Tuning a minibinder against a VRR-NUC domain protein

The target is a VRR-NUC domain-containing protein from Bacteroidota, and the binder is a helical miniprotein of 93 residues. All structures and outcomes here are model predictions, untested by experiment.

Target sequence: MKNNPSEIQLQASVFQKLWNEYPETRYSFFAVPNGGTRNPIEAMQLKASGLVPGVADTILLWNGKAYAAEFKTLKGKLRDAQIKFREQCERQNIPYVVIRTEEQFWEWILPIIDQRNQISA

Starting design: MEIKEETRKELISLVGKLLKLLKEDGDANPDLIDQAEKTLKALKANKNAFIAVMALADMLAYGDEEYDDEINRLADKIINIYEELEAEEAAAQ

Computed backbone of the complex, before any changes:
């Protein structure tokens, strides 16, 4: 697959660094695994128990708020189900971001996990 | 569940186009190609088609791979048709 390994590599790299370097975020930032090969019976069971297509790749739970992050390659586009999920996030006032580089990830997450920055003069 | 002839013909067209593009991609998931082939055969034979379409739609909706825009558009159409079939099956029970 042309772009999928890059998304997975990006996601894994930032998760590993966040886990190691920001231990206060452990268990607050996590993946939503939707992939994998399965037979039709398993697929029906997962859907019946709440598997939803298009849900963001990761969720951050922080200080009573939820944030959704989708990882894409530089040119990757959102699928229809991902757009539907983003629209639901917008309706629920849940921030949703598309991350395409490690720099974008850190620019997004660091202001969130350092709530004190806005107070310093 | 039996798929209506009009819908089955539409699915044959969409799955056939999808399969062609997946084979031309060069990096497409071989399990997805295999399922698309099985689904096309099931649709043409009008035998076990609903289950085959369900398996294909699951792979298209939840697969980890990124594909070209045209493959994604075909995949999303197939998924939407499957969702309508699923709703029809639920309503009939």
């Amino acid at each position: 697959m042309k772009n999928n390994p890059s998304e997975i590599q990006l996601q894994a790299s930032v998760f590993q660094k966040l886990w190691n370097e920001y231990p206060e975020t452990r268990y607050s930032f996590f993946a939503v695994p939707n992939g994998g090969t399965r037979n039709p019976i398993e697929a029906m069971q997962l859907k019946a128990s709440g598997l939803v297509p298009g849900v963001a790749d990761t969720i951050l739970l922080w200080n009573g708020k939820a944030y959704a992050a989708e990882f894409k390659t530089l040119k990757g586009k959102l699928r229809d189900a991902q757009i539907k999920f983003r629209e639901q996030c917008e309706r629920q006032n849940i921030p949703y971001v598309v991350i395409r580089t490690e720099e974008q990830f850190w620019e997004w997450i660091l202001p969130i996990i350092d709530q004190r920055n806005q107070i310093s003069a | 569940m039996e798929i209506k002839e009009e819908t089955r013909k539409e699915l044959i067209s969409l799955v056939g186009k999808l399969l062609k593009l997946l084979k031309e991609d060069g990096d497409a998931n071989p399990d997805l190609i295999d399922q698309a082939e099985k689904t096309l055969k099931a649709l043409k034979a009008n035998k076990n088609a609903f289950i085959a379409v369900m398996a294909l739609a699951d792979m298209l909706a939840y697969g980890d791979e990124e594909y070209d825009d045209e493959i994604n558009r075909l995949a999303d159409k197939i998924i939407n048709i499957y969702e309508e079939l699923e709703a029809e099956e639920a309503a009939a029970q």

The binder sits mainly on its third and fourth helices and the loop between them. Its Ile51 and Met54 rest on the target's Pro40 and Met44, while its Tyr62 lies against the target's Leu51 and Pro53. Its Asp58, Asp76 and Glu86 form salt bridges with the target's Arg38, Arg79 and Lys47, respectively. Each trial makes one or more swaps in the parent sequence, the best design so far, and is compared with it.

1. Y67W is predicted to be damaging. The binder's Tyr67 is a loop residue with no steady target contact, yet with tryptophan there the complex cannot be modelled reliably. The contacts do not explain why.

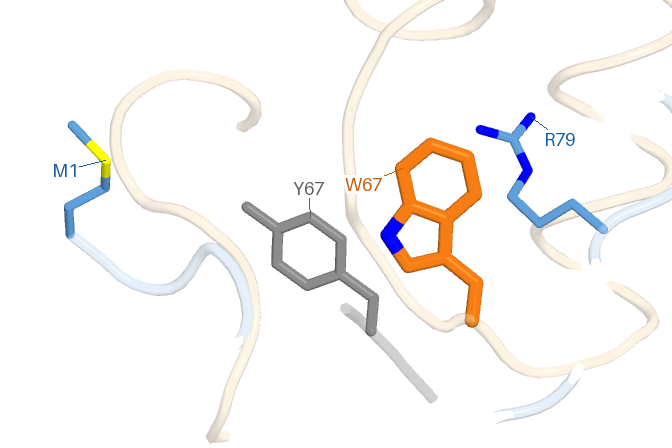
Y67W near the target's Met1 and Arg79, with the old side chain gray, the new one orange and target residues blue. Here and below, any dashes link polar atoms that lie close in one sampled model; the text counts only contacts that most of the models share.

2. D58E, E66K, D69Q and N72S are together predicted to be tolerated, leaving the parent sequence in place. The binder shifts, and position 58 trades a salt bridge to the target's Arg38 for one to Lys47. Positions 66 and 69 lose their bridges to the target's Lys72 and Lys77, while the binder's Ser72 still touches the target's Arg79. Gains and losses may cancel.

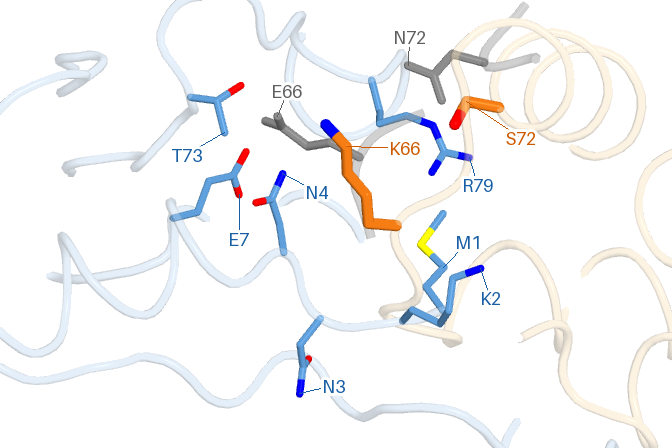
E66K and N72S with the target's Met1, Lys2, Asn3, Asn4, Glu7, Thr73 and Arg79.

3. With D27E, M54A, E65Y and D76K, predicted binding is far weaker. No dependable binding arrangement emerges. Alanine removes most of the side chain that covered the target's Met44, and lysine puts a positive charge where the binder's Asp76 paired with the target's Arg79. Either could hurt, but neither is tested alone.

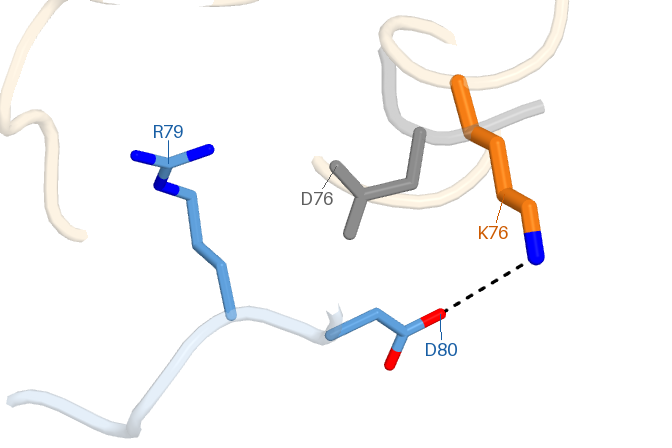
D76K beside the target's Arg79 and Asp80.

4. N72H ranks worse. The binder's Asn72, on helix 4, lies against the target's Arg79, and with histidine the binder's placement becomes uncertain. Since the smaller serine was tolerated alongside other swaps, a bulky ring may simply fit poorly here.

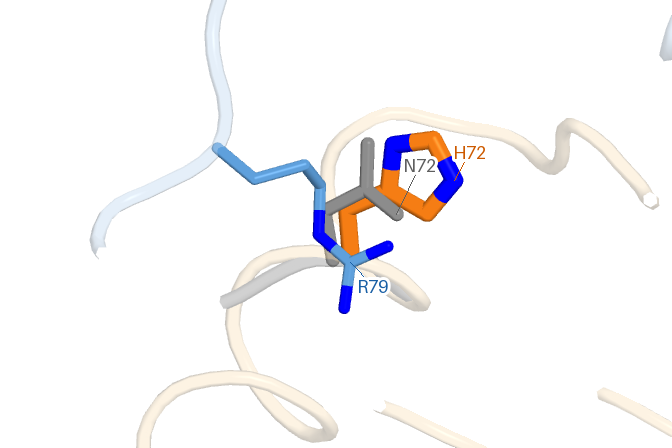
N72H beside the target's Arg79.

5. D58E alone is predicted to be advantageous and enters the parent sequence. Longer by one methylene, this helix 3 side chain pairs with the target's Lys47 instead of Arg38. The binder shifts: its Met59 replaces Ile51 against the target's Pro40, and its Tyr62 gains contact with the target's Ala43 and a backbone hydrogen bond to Thr37. The benefit probably involves this whole reseating, which the companion swaps in trial 2 apparently offset.

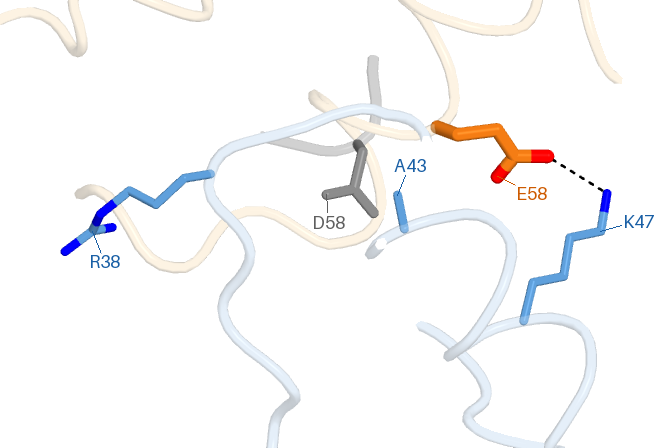
D58E with the target's Arg38, Ala43 and Lys47.

6. M59R, D64T, D76Y and E86Q are predicted to impair binding severely. The model cannot settle on a complex. The swaps remove acids that paired with the target's Arg38, Arg79 and Lys47, and put a charge where methionine met its nonpolar Pro40. Lost charge complementarity is a plausible cause.

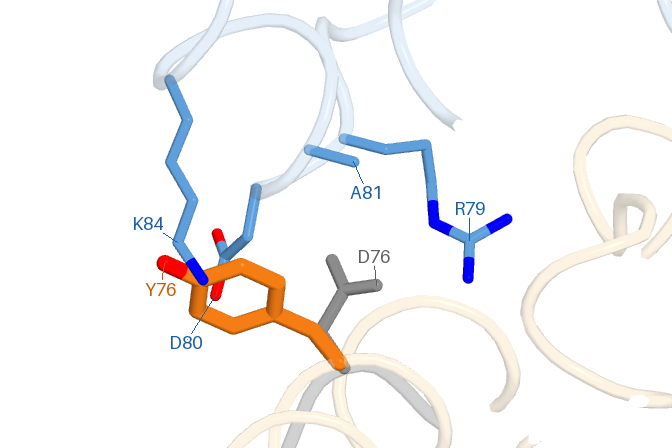
D76Y, overlaid on the parent's pose, with the target's Arg79, Asp80, Ala81 and Lys84.

7. D64P with Y82Q ranks better, and both are carried forward. The binder's loop gives up Asp64's salt bridge to the target's Arg38, but proline lies along the target's Gly36, Thr37 and Arg38. Its ring may hold the loop in a matching shape. Position 82 loses only a faint contact with the target's Lys47, though this trial cannot separate the two effects.

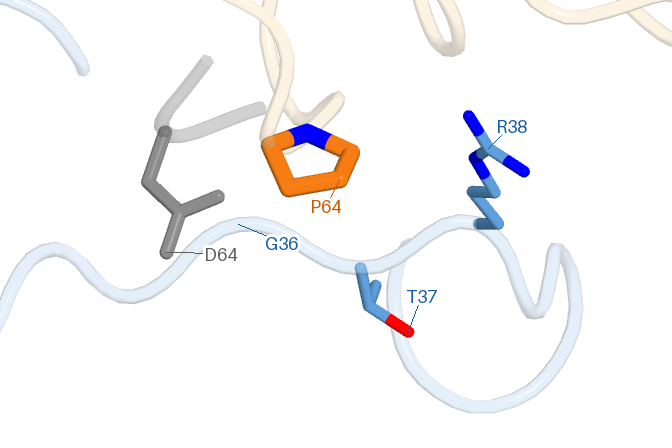
D64P with the target's Gly36, Thr37 and Arg38.

8. For P64L and E65A, predicted binding is much weaker. The binder has no clear placement. Leucine lacks proline's backbone constraint, and alanine cannot keep the salt bridge between the binder's Glu65 and the target's Arg38, so the loop may lose both shape and attraction.

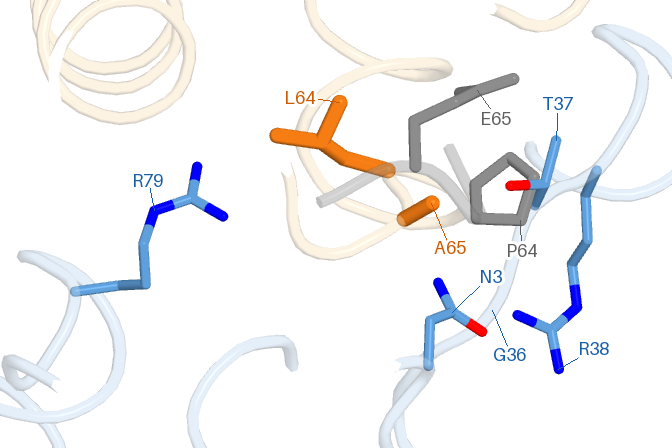
P64L and E65A with the target's Asn3, Gly36, Thr37, Arg38 and Arg79.

9. E58Q, Y62T, D69W and D76E rank far worse. No trustworthy complex results. Glutamine removes the charge facing the target's Lys47, and threonine is too short to replace the tyrosine ring across its Lys47, Leu51 and Pro53. These are likely culprits, although the other swaps may contribute.

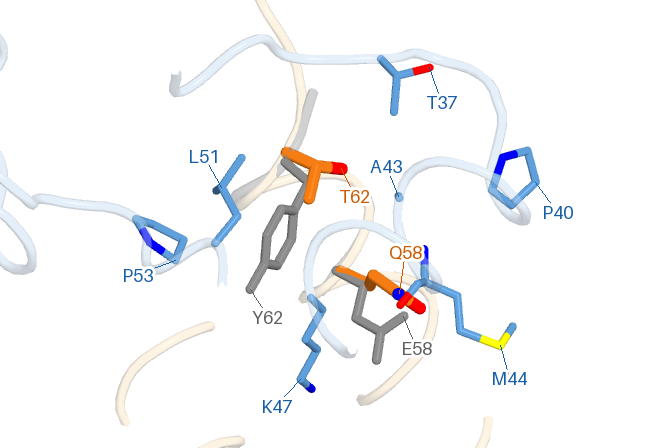
Y62T and E58Q, overlaid on the parent's pose, with the target's Thr37, Pro40, Ala43, Met44, Lys47, Leu51 and Pro53.

10. N29W, P64D, A75Q and D76H are predicted to be highly damaging. The binding arrangement is left unresolved. The binder's Asn29 and Pro64 both touched the target's Arg38, and its Asp76 bridged to the target's Arg79, so the surroundings of both arginines are disturbed at once.

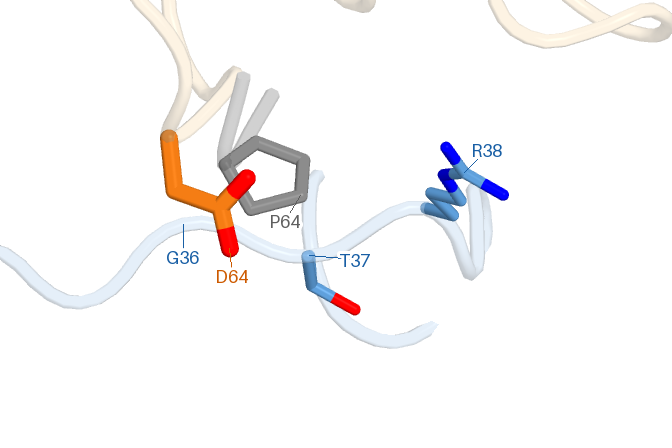
P64D, overlaid on the parent's pose, with the target's Gly36, Thr37 and Arg38.

11. Y62W, P64K, N72L and E86P are predicted to impair binding greatly. The model finds no convincing fit. Tryptophan lacks the hydroxyl available to bond with the backbone of the target's Leu51, lysine brings positive charge near its Arg38, and leucine's side chain cannot hydrogen-bond to its Arg79. Proline removes the bridge to the target's Lys47 and may distort helix 4.

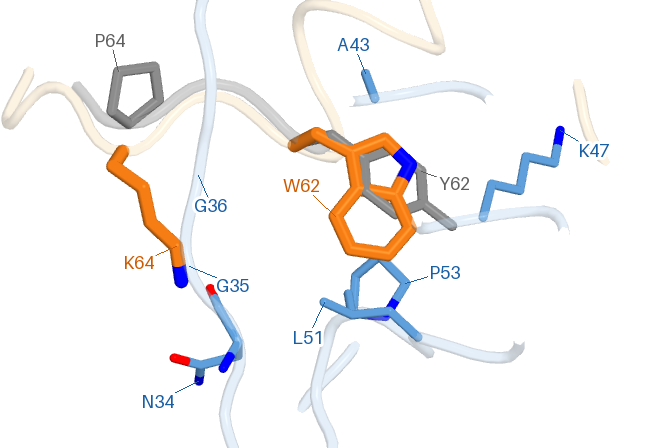
Y62W and P64K, overlaid on the parent's pose, with target residues including Gly36, Ala43, Lys47, Leu51 and Pro53.

12. With D25F, R73E, A75S and A92S, predicted binding is stronger, and all four join the parent sequence. Only position 75 even grazes the target, at Arg79, both before and after. The contacts leave this gain unexplained.

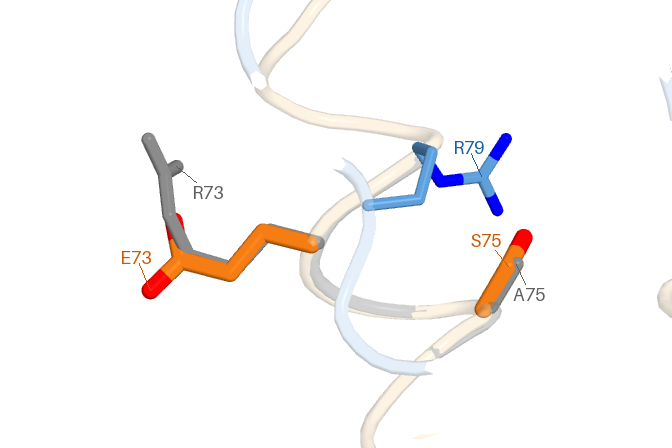
A75S and R73E near the target's Arg79.

13. P30D, Y62R, P64G and E65D rank much worse. The binder's Arg62 keeps much of tyrosine's footprint, including the hydrogen bond to the target's Leu51, but loses the backbone bond to Thr37. Its Gly64 only skims the target's loop, and its Asp65 no longer pairs with the target's Arg38. Together these changes suggest a looser hold on that loop.

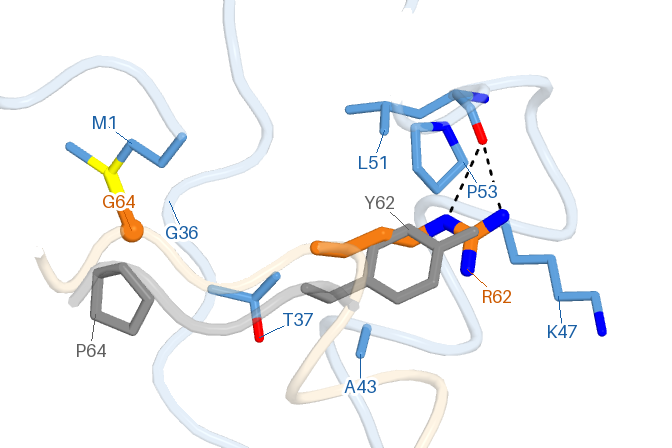
Y62R and P64G with the target's Met1, Gly36, Thr37, Ala43, Lys47, Leu51 and Pro53.

14. A61D, D69Q, N72Q and S75D are predicted to be strongly damaging. The complex is too uncertain to interpret. Aspartate at 61 puts charge near the target's nonpolar Pro53, while the glutamines replace residues that bonded to its Lys77 and Arg79. Blame cannot be assigned to one swap.

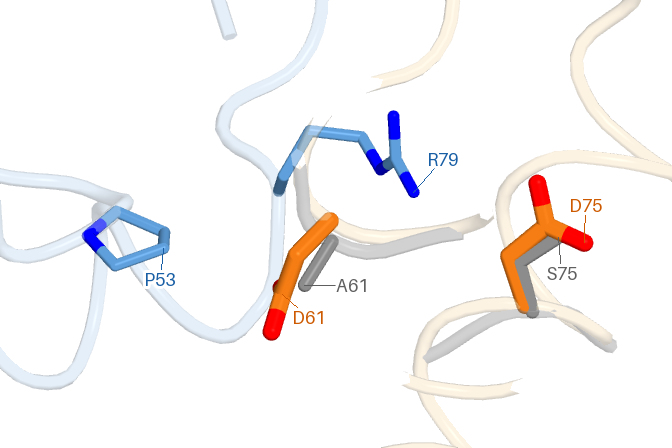
A61D and S75D, overlaid on the parent's pose, with the target's Pro53 and Arg79.

15. P64H with E83Y gives far weaker predicted binding. Histidine still touches the target's Gly36 and Thr37, but loses proline's contact with Arg38 and backbone hydrogen bond to Asn3. On helix 4, tyrosine only brushes the target's Lys84, where glutamate made a salt bridge. A few new contacts from helix 3 evidently do not compensate.

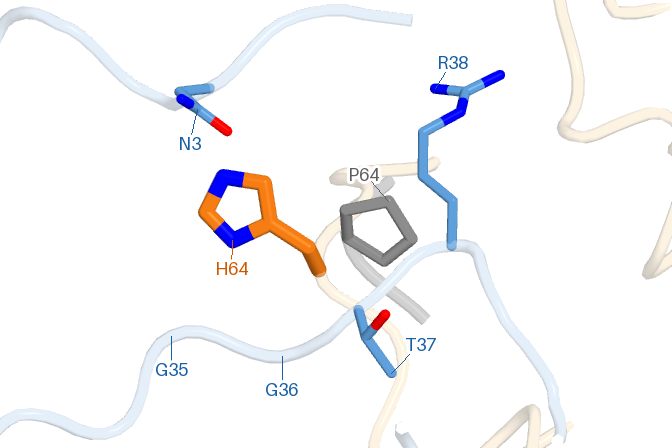
P64H with the target's Asn3, Gly35, Gly36, Thr37 and Arg38.

16. S92A is predicted to be tolerated, with no real change in rank, so the parent sequence keeps serine. Neither residue has a steady target contact. This reversal suggests that the gain in trial 12 came from the other swaps.

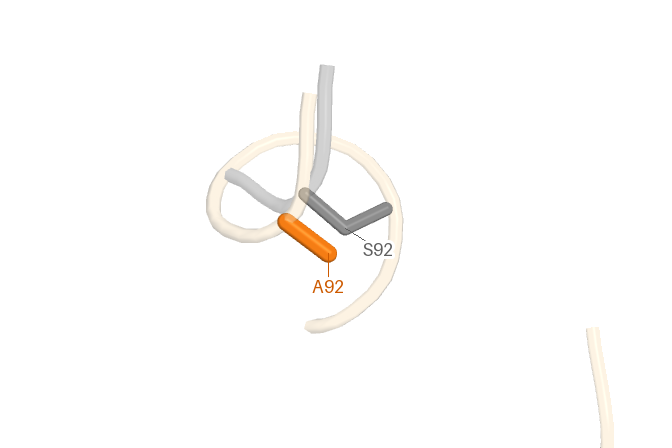
S92A, with no target residue close enough to draw.

17. G26P, A36S, F50Y and I79E are predicted to improve binding, and all are kept. Of these, only the binder's Glu79 reaches the target, lightly touching Arg79. Elsewhere, the binder's Asp27 and Asn29 gain hydrogen bonds to the target's Arg38 and its Glu58 meets the target's Met44, though its Glu65 loses the bridge to that arginine. The binder's Pro26 might organize the neighboring loop, but its effect is not isolated.

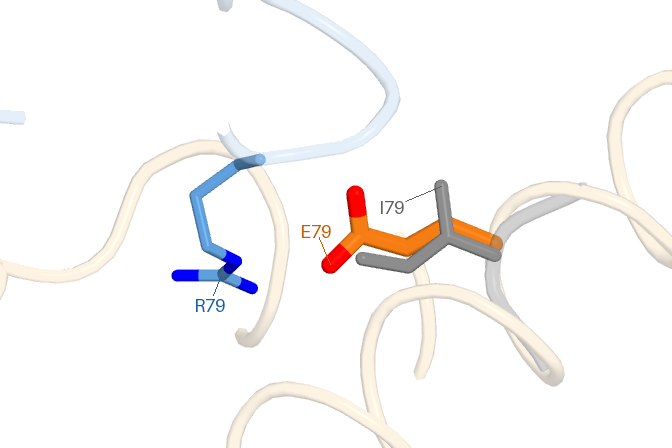
I79E near the target's Arg79.

18. P64D alone ranks worse. Aspartate keeps contact with the target's Gly36 and Thr37 but not Arg38. That arginine regains the binder's Glu65 as a partner while losing its bonds to the binder's Asn29 and Glu66. This supports the idea from trial 7 that proline's shape matters more here than a negative charge.

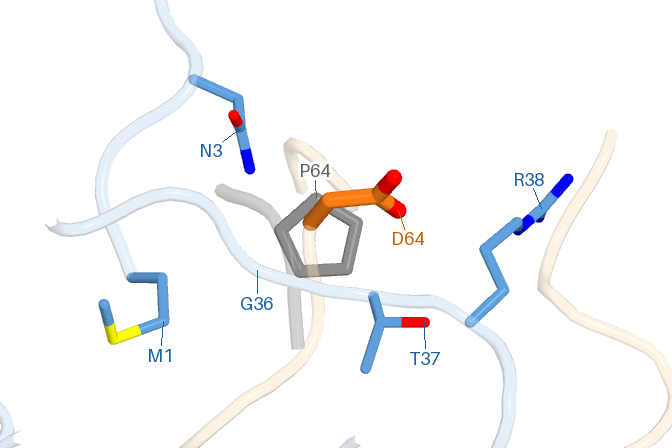
P64D with the target's Met1, Asn3, Gly36, Thr37 and Arg38.

The best design is the one from trial 17. It ranks far better than the start, and its interface is predicted with confidence. It carries D25F, G26P, A36S, F50Y, D58E, D64P, R73E, A75S, I79E, Y82Q and A92S.

Final design: MEIKEETRKELISLVGKLLKLLKEFPDANPDLIDQSEKTLKALKANKNAYIAVMALAEMLAYGPEEYDDEINELSDKIENIQEELEAEEAASQ

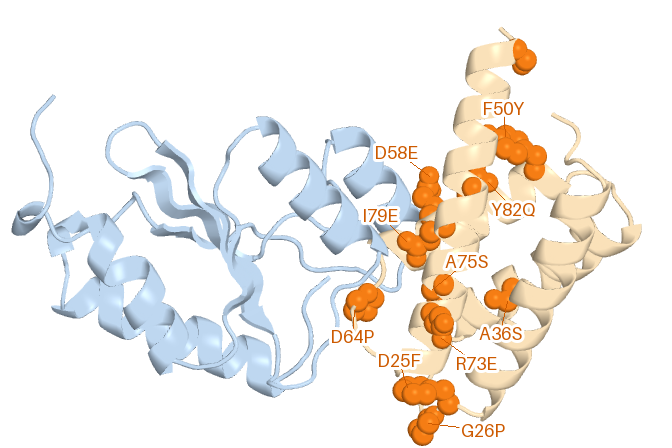
The final complex, with the target pale blue, the binder pale orange and side chains that differ from the start as orange spheres.

The predictions favor a binder that surrounds a small nonpolar core with acids facing the target's positive charges. On helix 3, that means glutamate at 58 for the target's Lys47, methionine at 59 against its Pro40, and tyrosine at 62 across its Ala43, Leu46, Leu51 and Pro53. The target's loop from Gly36 to Arg38 is best matched by proline at 64, supported by the binder's Asp27, Asn29 and Glu66. The binder's Glu65, Asn72 and Asp76 engage the target's Arg79, its Asn80 and Glu83 meet the target's Lys84, and its Glu86 also pairs with the target's Lys47.

The clearest evidence, from single swaps, favors glutamate over aspartate at 58 and proline over aspartate at 64, and argues against tryptophan at 67 and histidine at 72. The predictions also disfavor replacing the binder's Tyr62 or Asp76, or stripping away several interface acids at once, although those changes appear only in combination with others.